The target is a recombinase domain-containing protein from Flavobacterium: MINAALKKKIVTTLGKQYSGKIIEYLNKNGVYNQKGEPYSASSIQNIVGGRKNETVESHILNLLASEQKRLKLLKIKKSKIIKNK

The starting binder is a nanobody, numbered sequentially along its chain: DVQLVESGGGLVQPGGSLRLSCAASGDTSGIDNMGWYRQAPGKQRELVATITPRGIANYADSVKGRFTISRDNAKNTVYLQMNSLRPEDTAVYYCNALRFLGVTRFIQYWGQGTLVTVSS

Backbone model:
């Protein structure tokens, strides 16, 4: 289950529109709910709020790792531009 | 609009194999994930397998190791190779395709289904 600390990390890393980013990631990996349909925003919000779903939680962790790497690289790029001026 | 046509169903003995095909036609340019669902008599339709345009496959636990989904994007066709068939696999198998309209919105297209009967 997603605890309060991980929820905070999800929001700070992905922003207020975290459900949309998670849904897009799940769709690109072919991960559907038990009905065999794409997850809804409310379902993702419930899972982030503590509803058990180990598959979605695993994919969220992968997405967070990927996004943190992207943000780190962007920070490095911005730093290079600023310093060279 | 999109039309899906399944083929390859039939009667097979336990332990046998079948290969299902599903061809999409019409306005296929926006089709994303495709998949196979099945519905046994008196039961709800269940997901069997999905495949993304990039070839990432997911399977229901009940079919892992026995079924293989694949797709040919040039032909807009998805396949389901079903091996080691069991009586419990008896169902109408439906092809499905998704068109995403946005992050959370989608349209589903369904075929009419093909009957698979596994019986001795």
């Amino acid at each position: 289950m997603i605890n309060a600390a991980l929820k905070k990390k999800i929001v700070t890393t992905l922003g207020k529109q975290y459900s949309g980013k998670i849904i897009e990631y799940l769709n690109k990996n072919g991960v559907y709910n038990q009905k065999g349909e794409p997850y809804s925003a409310s379902s993702i919000q419930n899972i982030v709020g503590g509803r058990k779903n180990e598959t979605v939680e695993s994919h969220i962790l992968n997405l967070l790792a990927s996004e943190q790497k992207r943000l780190k690289l962007l920070k490095i790029k911005k730093s290079k531009i600023i310093k060279n001026k | 609009d999109v039309q899906l046509v399944e083929s390859g169903g039939g009667l097979v003995q336990p332990g046998g194999s079948l290969r299902l095909s599903c061809a999409a036609s019409g306005d296929t340019s926006g089709i994303d994930n495709m998949g196979w669902y099945r519905q046994a008599p008196g039961k709800q339709r269940e997901l069997v397998a999905t495949i993304t345009p990039r070839g990432i496959a997911n399977y229901a636990d009940s079919v892992k190791g026995r079924f293989t989904i694949s797709r040919d994007n040039a032909k807009n066709t998805v396949y389901l190779q079903m091996n080691s068939l069991r009586p419990e696999d008896t169902a109408v198998y439906y092809c499905n395709a998704l068109r995403f309209l946005g992050v959370t919105r989608f349209i589903q297209y369904w075929g009419q289904g093909t009957l698979v009967t596994v019986s001795s």

All structures and binding effects here are model predictions, so experiments might show something different.

Is complex formation predicted to be favoured or disfavoured by aspartate in place of the binder's Asn58? Disfavoured. In CDR2, Asn58 hydrogen-bonds to the backbone of target Asn29 and Gly30, whereas the mutant cannot be placed reliably on the target. Aspartate lacks the amide's hydrogen-bond donor, which may be what this backbone needs. The starting design remains the parent sequence.

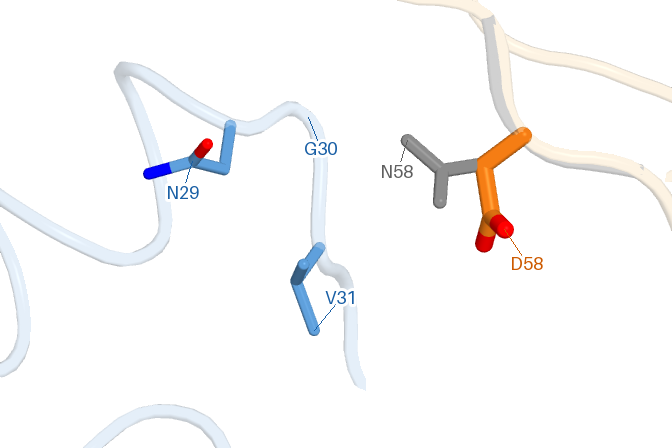
Aspartate (orange) in place of Asn58 (gray), overlaid on the parent's pose beside target Asn29, Gly30 and Val31 (blue). Each close-up shows one of several predicted models, with close polar atoms joined by dashes; some don't hold up in repeat predictions, and the text doesn't count them.

What impact does proline in place of Val103, in CDR3, have on binding? Predicted binding strength increases. Valine rests against Gly20 and Ile23 in a target helix, while proline keeps only Gly20. The contacts do not explain the gain, though proline's ring might steady the binder's loop. Pro103 joins the parent sequence.

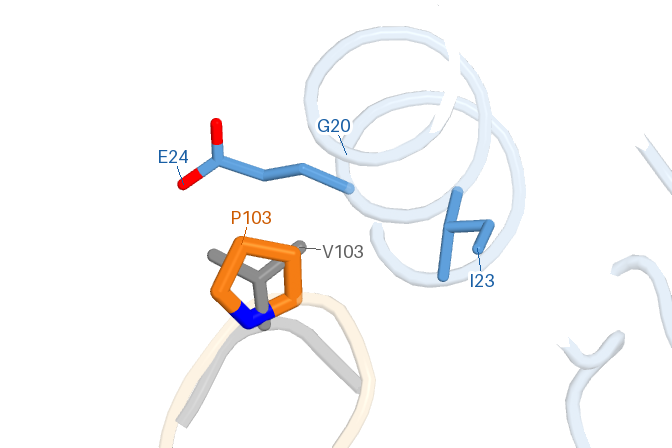
Proline in place of Val103, with target Gly20, Ile23 and Glu24.

Suppose leucine were present in place of Thr50, in CDR2. Would this be a poorer binder? No, it is predicted to be a better one. Threonine hydrogen-bonds to the backbone of target Gly30 and lies against Tyr32; leucine gives up the bond and packs against both. The larger nonpolar surface seems to compensate, even though binder Tyr37, Thr52 and Leu98 lose some packing. Leu50 is carried forward.

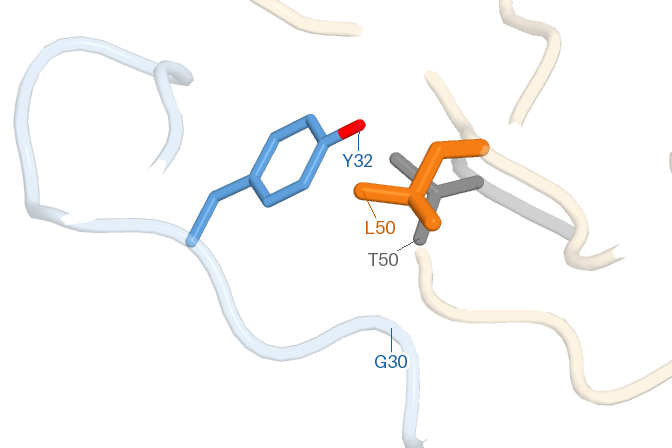
Leucine in place of Thr50, with target Gly30 and Tyr32.

Does arginine in place of Gln108, in CDR3, help or harm binding? It harms predicted binding greatly. Glutamine only grazes target Glu37, while arginine forms a salt bridge with it. However, binder Asn33 and Tyr37 lose their backbone hydrogen bonds to target Asn27 and Gly36, respectively, and Tyr37 bonds to Lys35 instead. The new charge pair may come at the cost of shifting the interface. Gln108 stays.

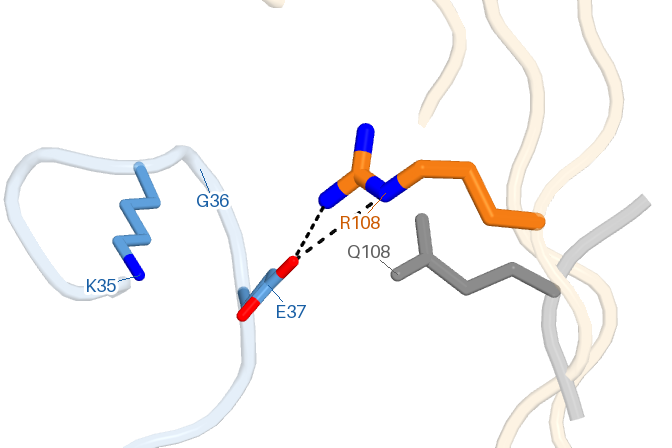
Arginine in place of Gln108, with target Lys35, Gly36 and Glu37.

Is alanine in place of Thr52, in CDR2, a gain-of-affinity substitution? No, it sharply reduces predicted affinity. Threonine brushes the target from Asn27 to Gly30, where a helix ends, and alanine brushes only Lys28. Such light contacts hardly explain so large a loss; perhaps threonine also supports the shape of CDR2. The parent sequence keeps Thr52.

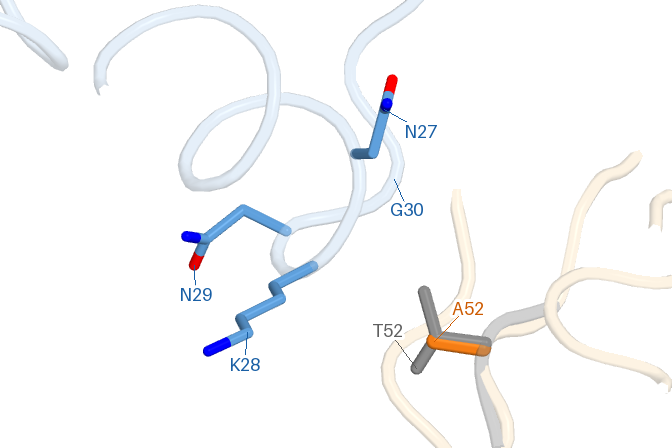
Alanine in place of Thr52, with target Asn27, Lys28, Asn29 and Gly30.

Is complex formation favoured or disfavoured by leucine in place of Asn58 together with histidine in place of Phe100? Strongly disfavoured, in the model. In the parent sequence, Asn58 bonds to the backbone of target Gly30, and Phe100, in CDR3, leans on target Asn27. The mutant has no dependable binding pose. Losing either the amide or the nonpolar ring could be responsible, and neither substitution is kept.

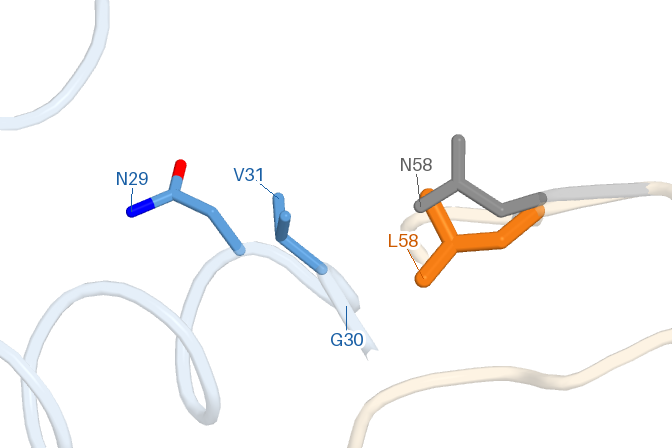
Leucine in place of Asn58, overlaid on the parent's pose beside target Asn29, Gly30 and Val31.

How do phenylalanine in place of Leu50 and tyrosine in place of Thr52 affect binding? Predicted binding strength decreases steeply. Leu50 fits against target Gly30 and Tyr32, with Thr52 skimming the nearby helix end, but no convincing arrangement emerges for the mutant. Two aromatic rings may crowd this patch, although their effects cannot be separated. Both are dropped.

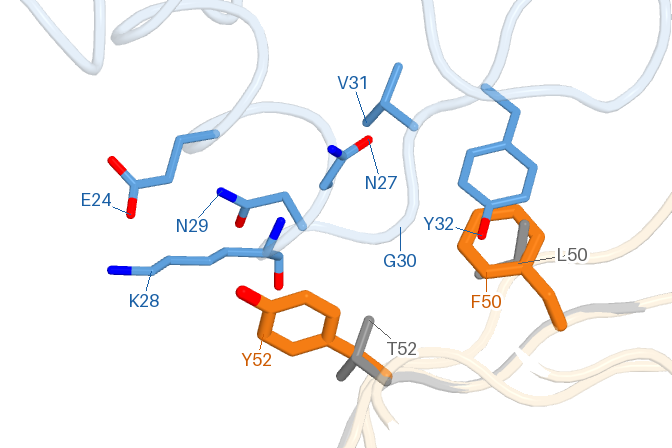
Phenylalanine in place of Leu50 and tyrosine in place of Thr52, overlaid on the parent's pose near target Glu24 and Asn27 through Tyr32.

Suppose CDR3 carried isoleucine in place of Leu98 and tyrosine in place of Phe106. Would the binder become poorer? No, it is expected to improve. Both positions press against Pro38 in a target loop, before and after. A subtly better fit around the proline ring is plausible, but neither substitution can be credited alone. Both enter the parent sequence.

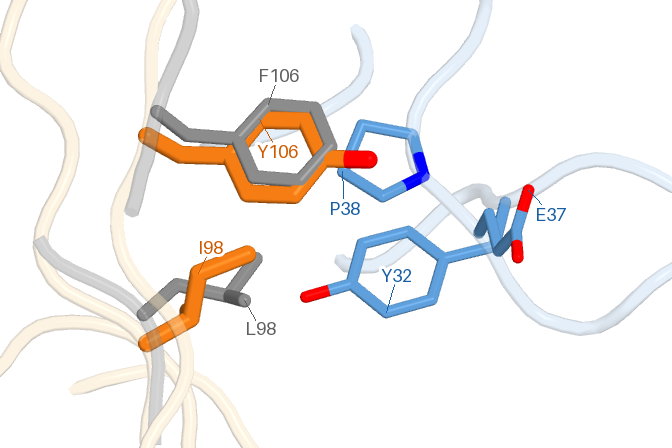
Isoleucine in place of Leu98 and tyrosine in place of Phe106, with target Tyr32, Glu37 and Pro38.

Does valine in place of Pro103 help or harm binding? Neither, really, according to the prediction. Both residues sit against target Gly20, and binder Leu47 gains contact with target Tyr32. Proline's earlier advantage does not reappear, so it may depend on the surrounding sequence. Pro103 is retained.

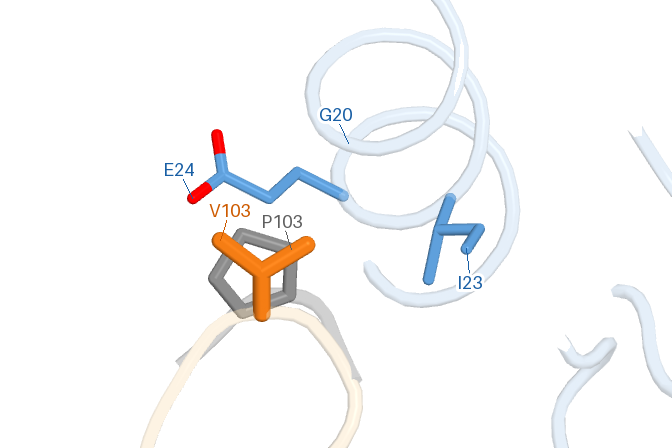
Valine in place of Pro103, with target Gly20, Ile23 and Glu24.

Is valine in place of Tyr106 a gain-of-affinity substitution? No, computed affinity falls a long way. Tyrosine lies against target Pro38, while valine makes no lasting target contact. Aromatic rings pair well with proline, and both phenylalanine and tyrosine reach it from here, so valine is probably too short. Tyr106 stays.

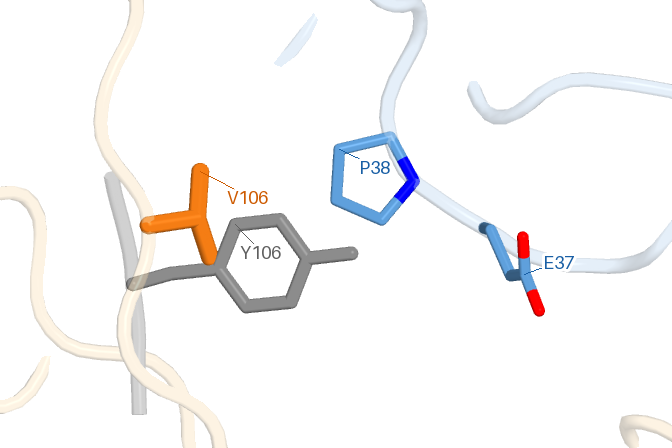
Valine in place of Tyr106, with target Glu37 and Pro38.

Does threonine in place of Phe100 favour or disfavour complex formation? It is predicted to disfavour it. Phenylalanine spans target Asn27 and Pro38, linking helix and loop, whereas threonine holds on to neither. A small polar side chain apparently cannot cover that gap. The parent sequence is unchanged.

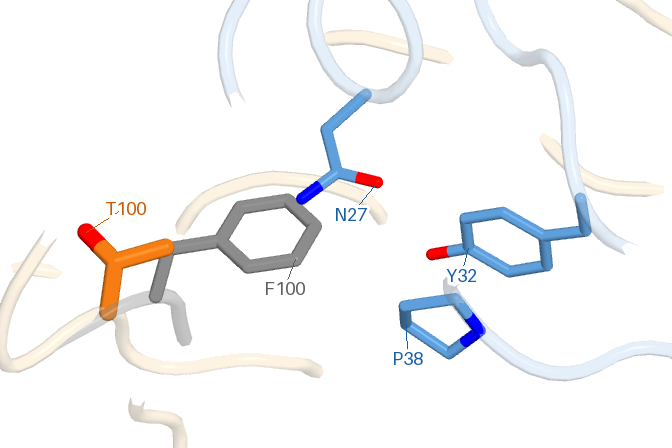
Threonine in place of Phe100, with target Asn27, Tyr32 and Pro38.

What is the impact of phenylalanine in place of Leu50 combined with serine in place of Thr104? Modelled binding strength decreases greatly. Phenylalanine adds target Val31 to leucine's contacts, but binder Asn33 and Asn58 lose their backbone bonds to target Asn27 and Asn29, respectively. In CDR3, serine grazes target Ile23 and Ala41 just as threonine does. The bulky ring is the likelier cause, though it is not tested alone. Neither substitution is adopted.

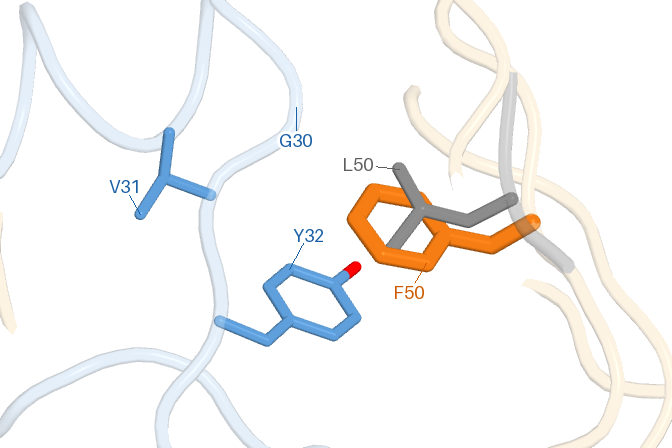
Phenylalanine in place of Leu50, with target Gly30, Val31 and Tyr32.

Suppose serine stood in place of Pro103. Would binding be poorer? No, it is predicted to be about as good as before. Serine keeps the contact with target Gly20 and adds one with Glu24, without evident benefit. This position seems to tolerate polar as well as nonpolar side chains. The parent sequence keeps proline.

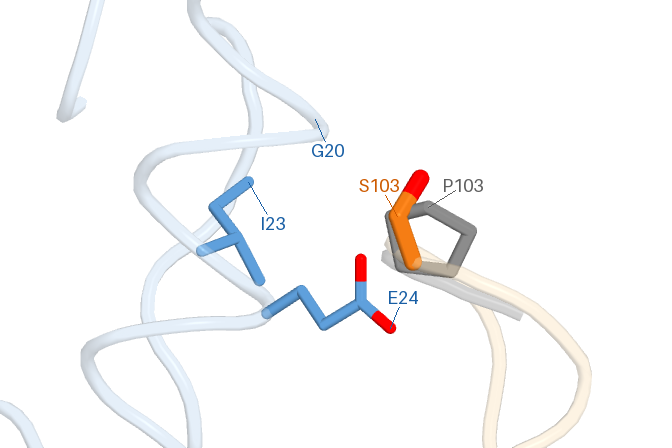
Serine in place of Pro103, with target Gly20, Ile23 and Glu24.

Do asparagine in place of Thr52 and isoleucine in place of Pro103 help or harm? They harm predicted binding severely. Thr52 rests on target Asn29 in the current parent sequence; asparagine instead bonds to the backbone of Asn27 and Lys28 and touches Gly30. Meanwhile, binder Asn33 loses its hydrogen bonds to target Asn27 and Tyr32. Isoleucine meets target Gly20 as proline does. The new asparagine may displace Asn33, though isoleucine could contribute to the loss. Both are discarded.

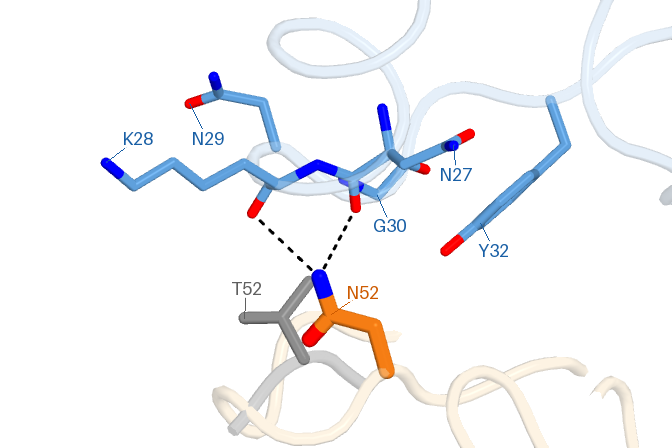
Asparagine in place of Thr52, with target Asn27 through Gly30 and Tyr32.

Is lysine in place of Thr104 a gain-of-affinity substitution? No, predicted affinity is essentially unchanged. Threonine only skims target Ile23 and Ala41, while the longer lysine settles against Ala41. Added contact from so flexible a side chain may be worth little. Thr104 remains.

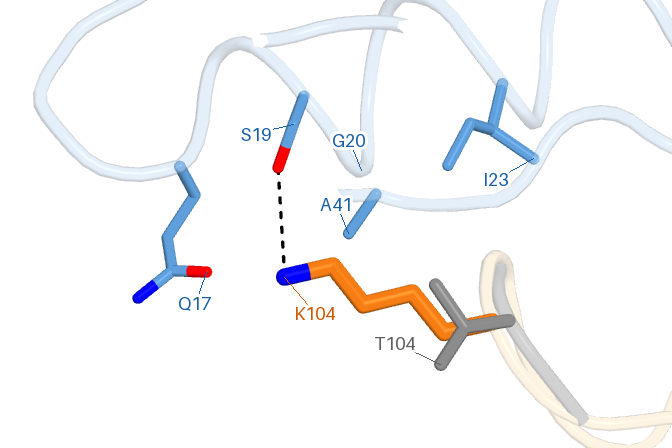
Lysine in place of Thr104, with target Gln17, Ser19, Gly20, Ile23 and Ala41.

Is complex formation favoured or disfavoured by serine in place of Phe100? Strongly disfavoured, by prediction. Serine loses the ring's contacts with target Asn27 and Pro38. Binder Ile98 also leaves Pro38, and Asn58 loses its bond to target Asn29. Together with the threonine mutant, this suggests that the position needs bulk, perhaps also to brace other contacts. Phe100 stays.

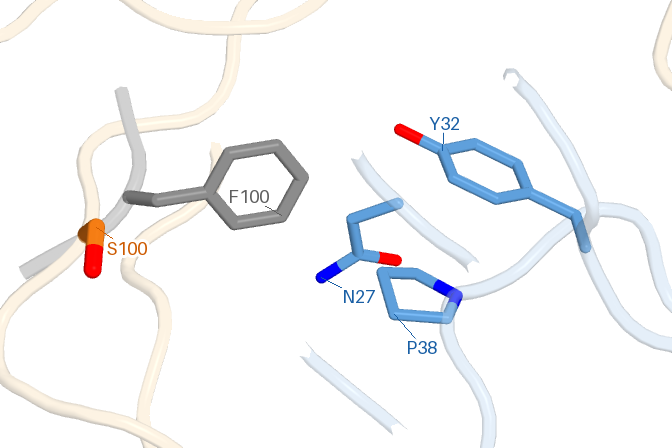
Serine in place of Phe100, with target Asn27, Tyr32 and Pro38.

What does phenylalanine in place of Ile107, in CDR3, do to binding? Computed binding strength is about the same. Neither side chain makes sustained contact with the target, which probably explains the indifference. The parent sequence keeps Ile107.

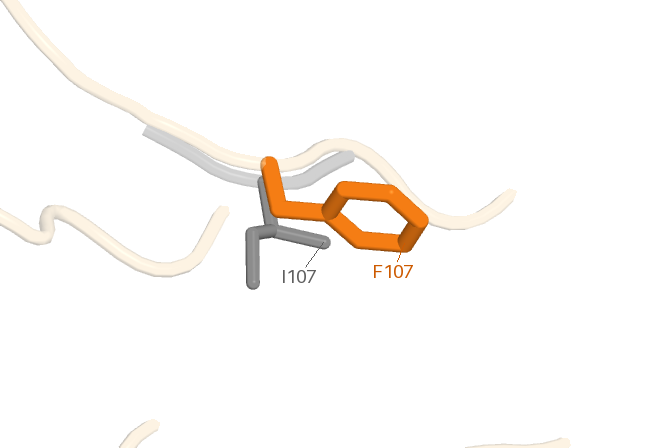
Phenylalanine in place of Ile107, with no target residue near enough to be drawn.

The best design has leucine in place of Thr50, isoleucine in place of Leu98, proline in place of Val103 and tyrosine in place of Phe106. Its interface is modelled with confidence, and it is predicted to bind far better than the starting nanobody.

Its sequence is: DVQLVESGGGLVQPGGSLRLSCAASGDTSGIDNMGWYRQAPGKQRELVALITPRGIANYADSVKGRFTISRDNAKNTVYLQMNSLRPEDTAVYYCNAIRFLGPTRYIQYWGQGTLVTVSS

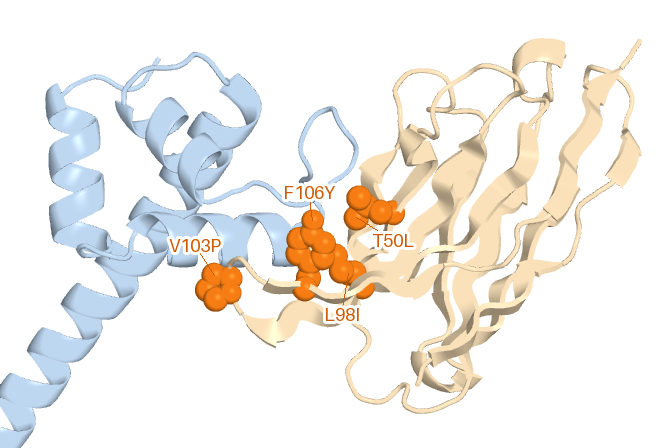
The final complex, with the target pale blue, the binder pale orange and the side chains that differ from the start as orange spheres.

The predictions favour a binder that grips the target's helix end and following loop, from Asn27 to Pro38. Binder Asn33, Tyr37 and Asn58 supply hydrogen bonds to the target backbone, with a neutral amide preferred at 58. Position 50 suits a medium-sized nonpolar leucine against target Gly30 and Tyr32. Binder Thr52 and Ile56 rest on target Asn29, and Leu47 on target Gly36. Around target Pro38, the favoured arrangement is an aliphatic side chain at binder position 98 and aromatic rings at 100 and 106. Positions 103, 104 and 107 appear more forgiving.

The predictions argue against small side chains at 100 or 106, alanine at 52, aspartate at 58, arginine at 108 and, less certainly, aromatic bulk at 50 and 52. Above all, they disfavour new contacts, even a salt bridge, that come at the expense of the hydrogen bonds made by Asn33, Tyr37 and Asn58.